# Changing a minibinder against an Actinomycetes carrier domain-containing protein

The target was a carrier domain-containing protein from Actinomycetes.

Target sequence: MAEPTFTMMDLMEILVAKVGLPRDAVTEDEGATLADVDLDSLALLQLTAEVADRYGVDIGDGRTDATFGELLGLVNEGLSEHAR

Starting binder: SLSYEELEKLVEELMEAVRKYAENGEMSEEDYKRIIELIDKLLASPKLRKMLKKLLAELKIYVEEAAKSGSFDPERVLGVAELILKIIKRDNRQ

Co-folded model of the target and the binder:
Amino acid sequence: MAEPTFTMMDLMEILVAKVGLPRDAVTEDEGATLADVDLDSLALLQLTAEVADRYGVDIGDGRTDATFGELLGLVNEGLSEHAR
Amino acid sequence: SLSYEELEKLVEELMEAVRKYAENGEMSEEDYKRIIELIDKLLASPKLRKMLKKLLAELKIYVEEAAKSGSFDPERVLGVAELILKIIKRDNRQ
């Protein structure tokens, strides 16, 4: 069984369902940023709050120029710390 | 200080204010002021998580900028408010 980790699929689901990302802007490109898909700092905080709500993880003060890969890393780091 | 139930009501008032004014397609300067006042009352509470205070602070900035530009998106504000309400309700059940 795979360990529970936060994936690009999980990230895109939140952005589509809760933040307003159009379905046709969904991507697998971990090098893309919120700014690349026309999402702003409020969108980042919406994502941050949704992650906290779902997983109990505070990913802190992100930047809209962080890549999706960096955001995945922050969430997964927090999940690892939560387990301790 | 305000109880969790009073905080929930403030968020519900914020959501109602946004829904009411969204029907007009525009918000007056007084409508923006009321929304900002509700956000400030929430920010004043010592009961809210630090994460919620950050979200409220950024929402306030968004609303202030929308007031200047006329570019207010009510569904976006409602989405943020709904998440805040959900988290406050969860905290109330501790």
């Amino acid at each position: 069984m795979a360990e529970p980790t936060f994936t690009m699929m999980d990230l895109m689901e939140i952005l589509v369902a809760k933040v307003g990302l159009p379905r046709d802007a969904v991507t697998e490109d971990e090098g893309a940023t919120l700014a690349d898909v026309d999402l702003d700092s409020l969108a980042l905080l919406q994502l941050t709050a949704e992650v906290a709500d779902r997983y109990g993880v505070d990913i802190g003060d992100g930047r809209t120029d962080a890549t999706f890969g960096e955001l995945l890393g922050l969430v997964n780091e927090g999940l690892s710390e939560h387990a301790r | 200080s305000l109880s969790y139930e009073e905080l929930e009501k403030l968020v519900e008032e914020l959501m109602e204010a946004v829904r009411k004014y969204a029907e007009n397609g525009e918000m007056s300067e007084e409508d923006y002021k009321r929304i900002i006042e509700l956000i400030d009352k929430l920010l004043a509470s010592p009961k809210l998580r630090k994460m919620l205070k950050k979200l409220l602070a950024e929402l306030k900035i968004y609303v202030e900028e929308a007031a200047k530009s006329g570019s207010f998106d009510p569904e976006r504000v409602l989405g943020v408010a709904e998440l805040i309400l959900k988290i406050i309700k969860r905290d109330n059940r501790q």

Every structure, gain, loss and neutral result described here was computed rather than measured.

## 1. Lys54Ser, Val80Ser, Ile87Lys

In the starting binder, Lys54 on helix 3 formed a salt bridge with target Asp61, while Val80 and Ile87 on helix 4 met target Leu42/Gln46 and Asp53, respectively. Relative to the start, the changes were predicted to strongly disfavor complex formation. No reliable pose emerged. Losing a salt bridge and nonpolar packing together may have been responsible.

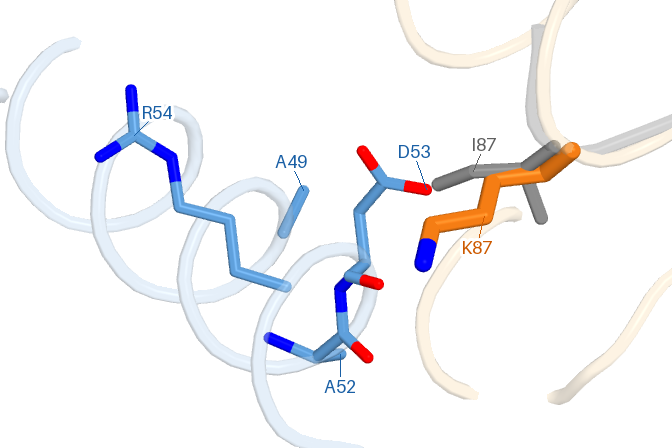
Ile87Lys laid onto the earlier pose near target Ala49, Ala52, Asp53 and Arg54, with the old side chain gray, the new orange and target residues blue. In every panel, a dashed line is a polar contact in that particular model; only those that persist from model to model count as bonds in the text.

## 2. Arg90His

Binder Arg90, on helix 4, held target Asp53 through a salt bridge and a hydrogen bond to its backbone. The computed verdict on Arg90His was inconsequential. Histidine made no lasting contact, suggesting that these bonds were dispensable here.

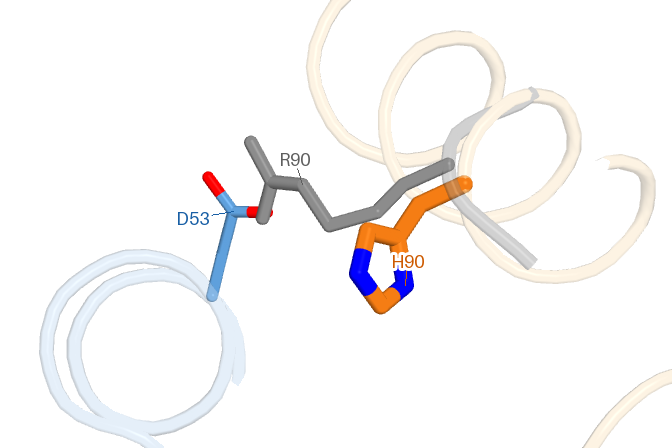
Arg90His beside target Asp53.

## 3. Leu55Phe

On binder helix 3, Leu55 rested against target Leu45. Leu55Phe left predicted binding essentially unchanged. The ring also reached target Thr48, Ala49 and Ala52, but neighboring contacts shifted, with binder Glu58 releasing target Ser41 and Leu42. Gains and losses may have canceled.

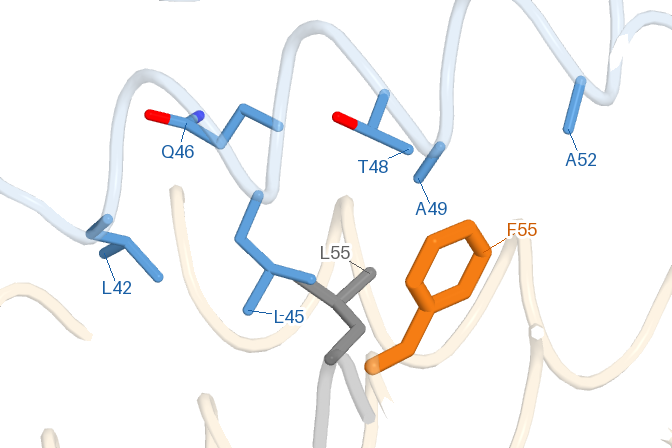
Leu55Phe among target Leu45, Thr48, Ala49 and Ala52.

## 4. Glu58Met, Tyr62Gly, Arg90His

Binder Glu58, on helix 3, hydrogen-bonded to target Ser41 and touched Leu42 and Leu45. Binder Tyr62 also covered target Leu42, and Arg90 held target Asp53. As a result of the changes, predicted affinity decreased. The mutant could not be placed reliably. Since Arg90His alone was neutral, the helix 3 changes were the likelier cause, perhaps through loss of the tyrosine ring.

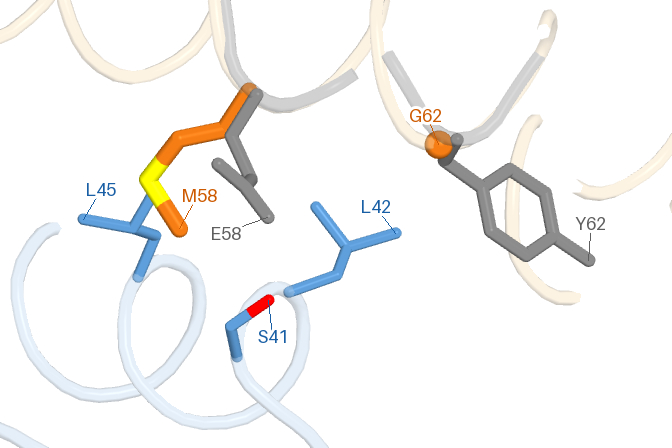
Glu58Met and Tyr62Gly laid onto the earlier pose near target Ser41, Leu42 and Leu45.

## 5. Leu59Tyr

Leu59, on binder helix 3, only grazed target Leu42. The Leu59Tyr mutant was predicted to bind about equally well. Tyrosine stayed just as peripheral, so its extra bulk apparently added little.

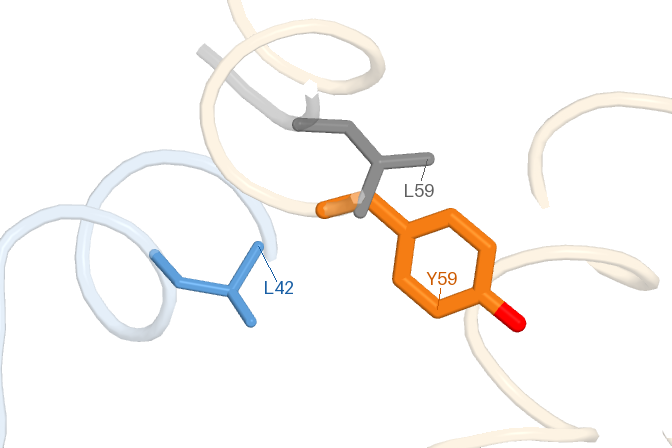
Leu59Tyr beside target Leu42.

## 6. Leu83Trp

Binder Leu83, on helix 4, lay against target Ala49 and Asp53. Relative to the running best, Leu83Trp seemed to disfavor complex formation in the model. No dependable pose was found, possibly because tryptophan was too large to fit against the target helix.

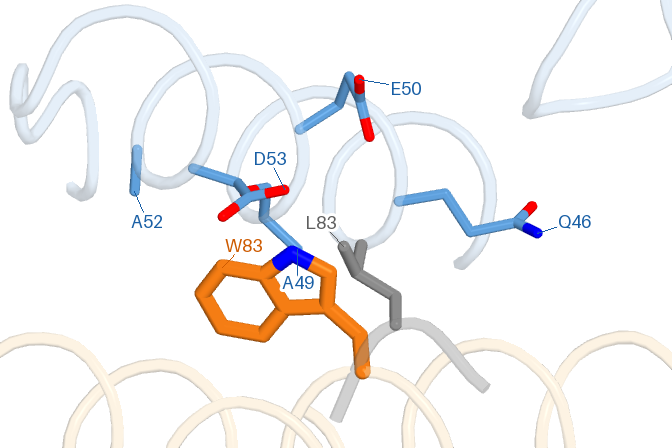
Leu83Trp near target Ala49, Glu50 and Asp53.

## 7. Arg76Phe, Val80Gln, Lys86Arg

On binder helix 4, Arg76 formed a salt bridge with target Asp40, touched Leu42 and hydrogen-bonded to Gln46. Binder Val80 shared the latter two partners, and Lys86 paired with target Asp53. The computed verdict was detrimental, and the pose was uncertain. Removing the Asp40 salt bridge or making position 80 polar could each have contributed.

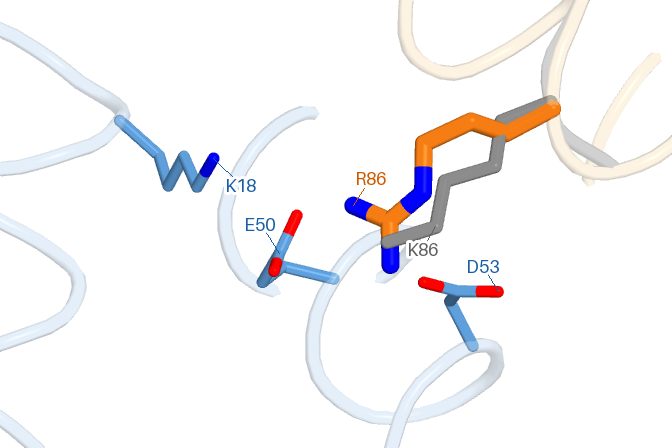
Lys86Arg laid onto the earlier pose near target Lys18, Glu50 and Asp53.

## 8. Leu59Ala, Arg76Thr, Val80Ile, Leu83Ala

Binder Leu59 brushed target Leu42, while binder Arg76, Val80 and Leu83 lined the target from Asp40 to Asp53. Together, the changes weakened predicted binding. No convincing complex formed, plausibly because the shorter side chains gave up both charge pairing and packing. The starting design remained the running best.

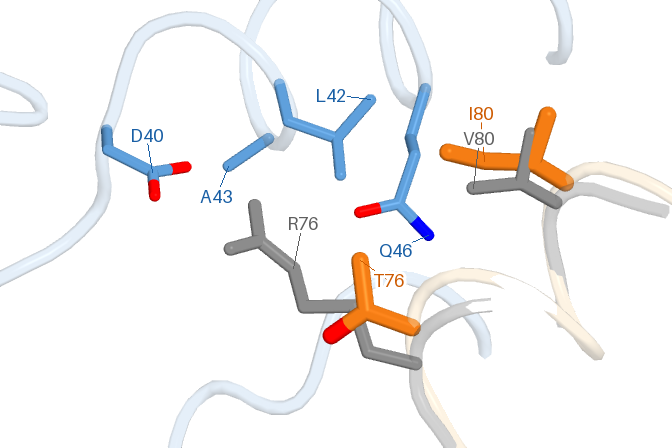
Arg76Thr and Val80Ile laid onto the earlier pose near target Asp40, Leu42 and Gln46.

## 9. Leu52Tyr

Leu52, on binder helix 3, had no consistent contact with the target. As a result of Leu52Tyr, predicted affinity increased, and this mutant became the running best. Tyrosine reached target Ala49. Alanine's small side chain leaves room for a ring, which likely extended the packed surface.

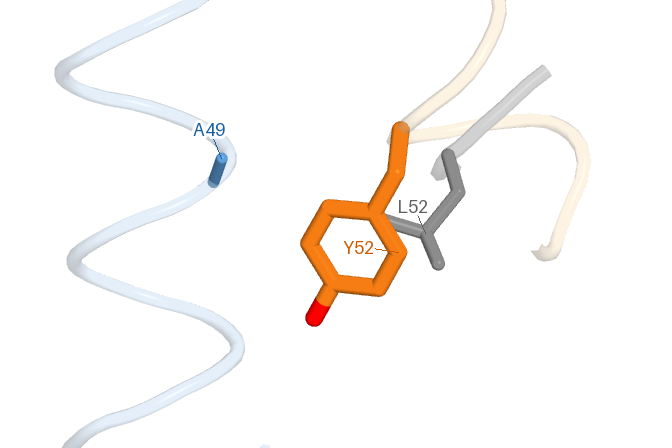
Leu52Tyr beside target Ala49.

## 10. Met51Ile, Gly79Asp, Lys86Arg

Binder Met51, on helix 3, touched target Ala49 and Ala52. On helix 4, Gly79 skimmed target Lys18 and Gln46, and binder Lys86 paired with target Asp53. The mutant was predicted to bind better, and all three changes were carried forward.

Ile51 met target Thr48 and Ala52, while Asp79 stayed marginal. Arg86 bridged both target Glu50 and Asp53, despite the like charge of target Lys18 nearby. Arginine's broad charged group may have suited this acidic pair, though its contribution was not isolated.

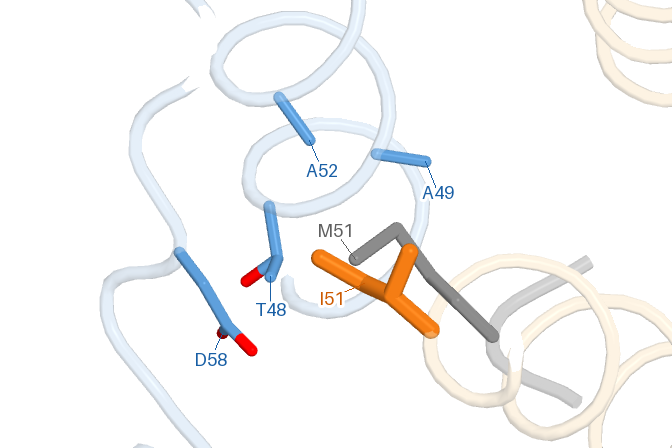
Met51Ile near target Thr48, Ala49, Ala52 and Asp58.

## 11. Arg90Lys

Binder Arg90 still formed a salt bridge with target Asp53. Relative to the running best, Arg90Lys seemed to leave modelled complex formation unaffected and was not kept. Lysine preserved the bridge, as expected for a swap that retains the charge.

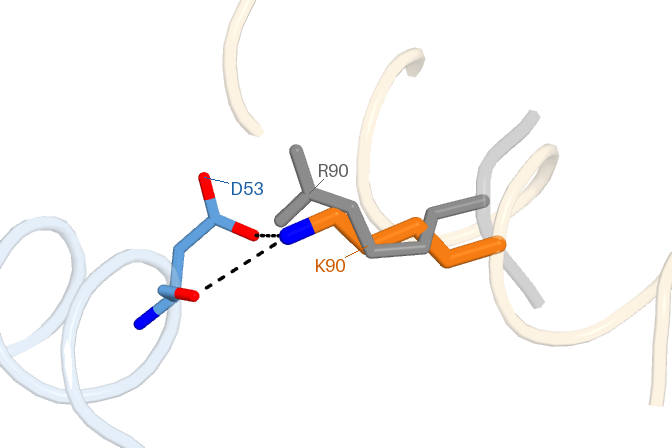
Arg90Lys beside target Asp53.

## 12. Glu58Lys, Leu59Val, Arg76Glu, Asp79Arg

Binder Glu58, Leu59 and Arg76 all touched target Leu42. Glu58 also met target Ser41 and Leu45, Arg76 paired with target Asp40, and Asp79 grazed target Lys18 and Gln46. The computed verdict was severely detrimental, with no trustworthy pose. Repulsion was a plausible cause, since Glu76 would have faced target Asp40 and Arg79 would have approached target Lys18.

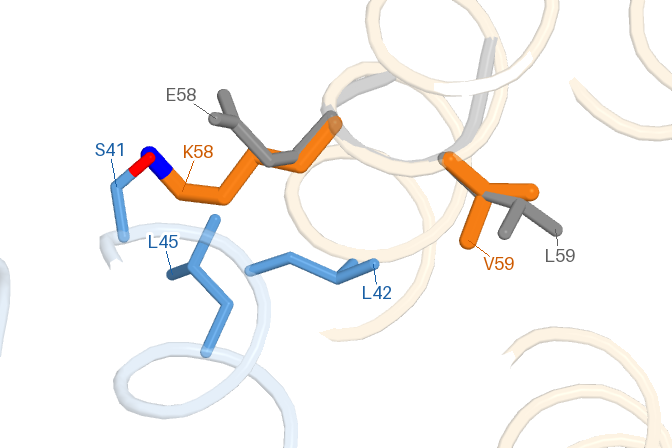
Glu58Lys and Leu59Val laid onto the earlier pose near target Ser41, Leu42 and Leu45.

## 13. Glu58Gly

Binder Glu58 hydrogen-bonded to target Ser41 and leaned on Leu42 and Leu45. Glu58Gly strengthened predicted binding and joined the running best. Glycine scarcely reached the two leucines, while binder Arg76 regained a hydrogen bond to target Gln46. The contacts did not fully explain the gain. Removing a negative charge beside a hydrophobic patch may have outweighed the lost packing.

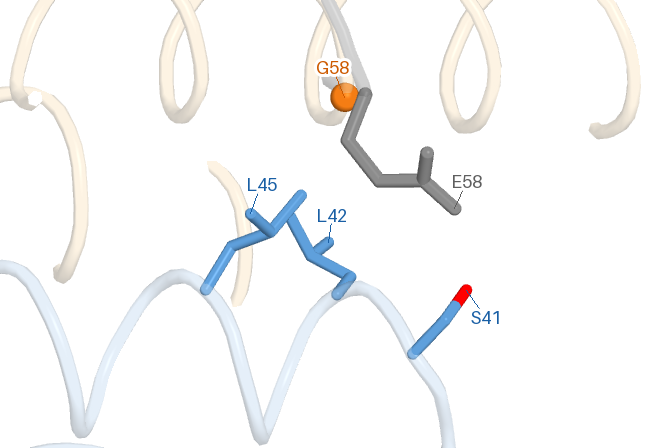
Glu58Gly near target Ser41, Leu42 and Leu45.

## 14. Ile51Ser, Tyr52Ile, Leu55Trp, Leu83Tyr

These binder residues covered the target helix: Ile51 at Thr48 and Ala52, Tyr52 at Ala49, Ala52 and the Asp53 backbone, Leu55 at Leu45 and Gln46, and Leu83 at Ala49, Glu50 and Asp53. As a result of the changes, predicted affinity fell sharply.

The binder shifted, moving Ser51 to target Gly60. Trp55 met target Leu45 and Thr48, Tyr83 kept only target Ala49, Ile52 lost contact, and Arg86 lost target Glu50. Redistributing so much bulk probably spoiled the fit.

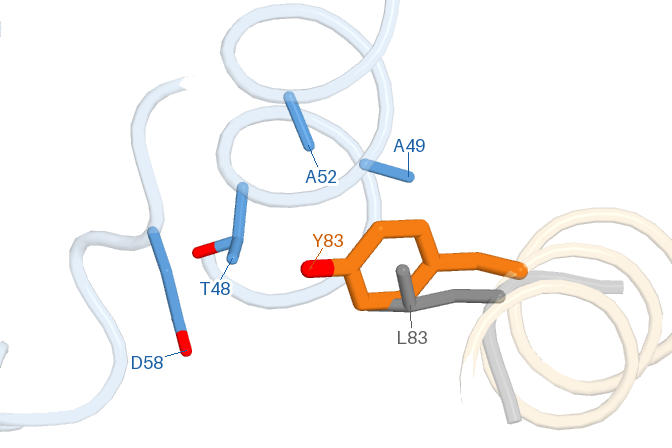
Leu83Tyr near target Thr48, Ala49, Ala52 and Asp58, with the old binder laid onto the new pose.

## 15. Ser71Lys

Ser71 sat in a binder loop without a regular target partner. The Ser71Lys mutant was expected to bind about equally and was set aside. Lysine found no partner either, presumably being too distant for its charge to matter.

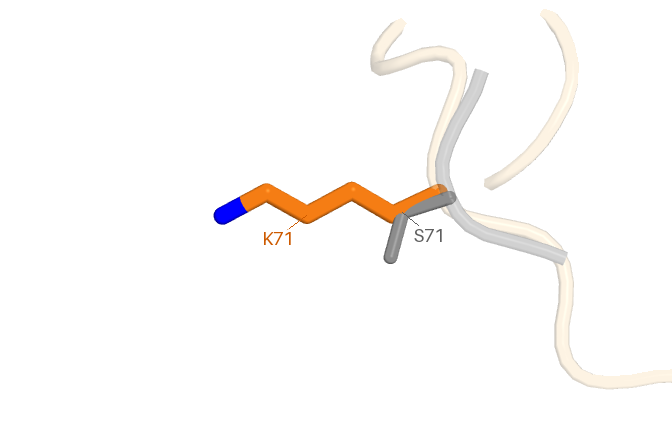
Ser71Lys, with no target residue close enough to draw.

## 16. Asp73Asn, Ile87Val, Arg90Lys, Asn92Asp

Binder Ile87 and Arg90 both contacted target Asp53, whereas Asp73 in a loop and Asn92 on helix 4 did not engage the target. Relative to the running best, the changes were predicted to favor complex formation, and all were kept.

Val87 still touched target Asp53, and Lys90 bonded to both its side chain and backbone. Binder Arg76 lost its hydrogen bond to target Gln46, and Leu83 parted from target Asp53. These contacts offered no clear explanation, and no single change could be credited.

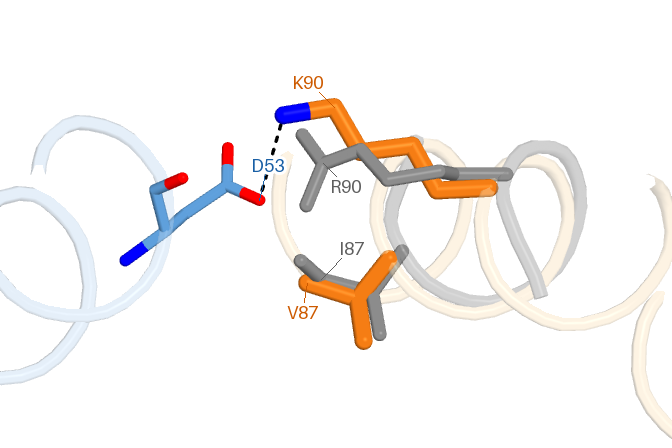
Arg90Lys and Ile87Val beside target Asp53.

## 17. Val80Met

Binder Val80 rested on target Gln46. The computed verdict on Val80Met was detrimental, so valine stayed. Methionine reached target Leu42 as well as Gln46, and contacts were gained elsewhere, leaving the loss unexplained. Confining a longer, more flexible side chain may have carried a cost.

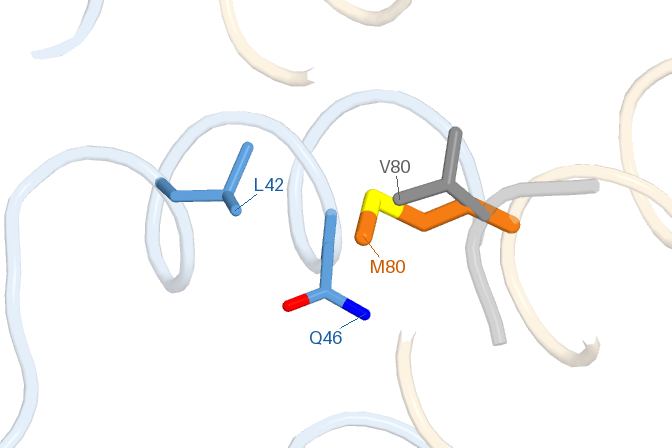
Val80Met near target Leu42 and Gln46.

## What this target wants from a binder

Mutant 16 was the overall best, predicted to bind far better than the start and modelled with confidence.

Final binder: SLSYEELEKLVEELMEAVRKYAENGEMSEEDYKRIIELIDKLLASPKLRKIYKKLLAGLKIYVEEAAKSGSFNPERVLDVAELILRVIKKDDRQ

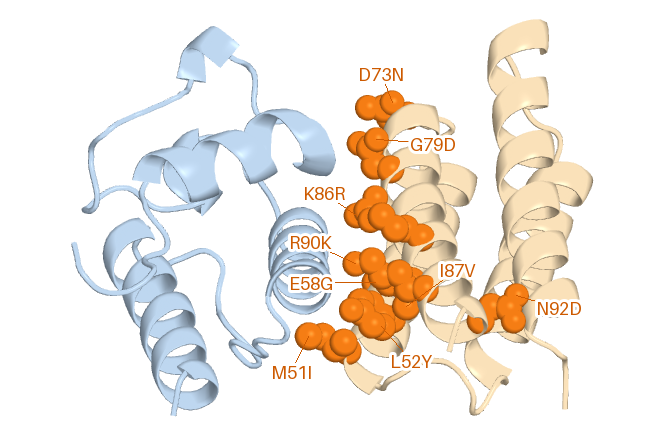
The final complex, with the target pale blue, the binder pale orange and side chains that differ from the start as orange spheres.

The predictions favored nonpolar coverage of the target helix from Leu42 to Ala52, supplied by binder Ile51, Tyr52, Leu55 and Tyr62 on helix 3 and Val80 and Leu83 on helix 4. The clearest lessons came from single changes in the binder: tyrosine at 52 to reach target Ala49, and glycine instead of glutamate at 58, beside the target leucines.

Around this patch, the favored designs set positive side chains against the target's acids, pairing binder Lys54 with Asp61, Arg76 with Asp40, Arg86 with Glu50 and Asp53, and Lys90 with Asp53. Binder position 90 was forgiving, and rings at 55 or 59 brought no gain alone.

The predictions argued against enlarging binder Val80 to methionine or Leu83 to tryptophan. Less certainly, because the evidence came from combined changes, they also discouraged removing the charge at 54 or 76, or the ring at 52 or 62.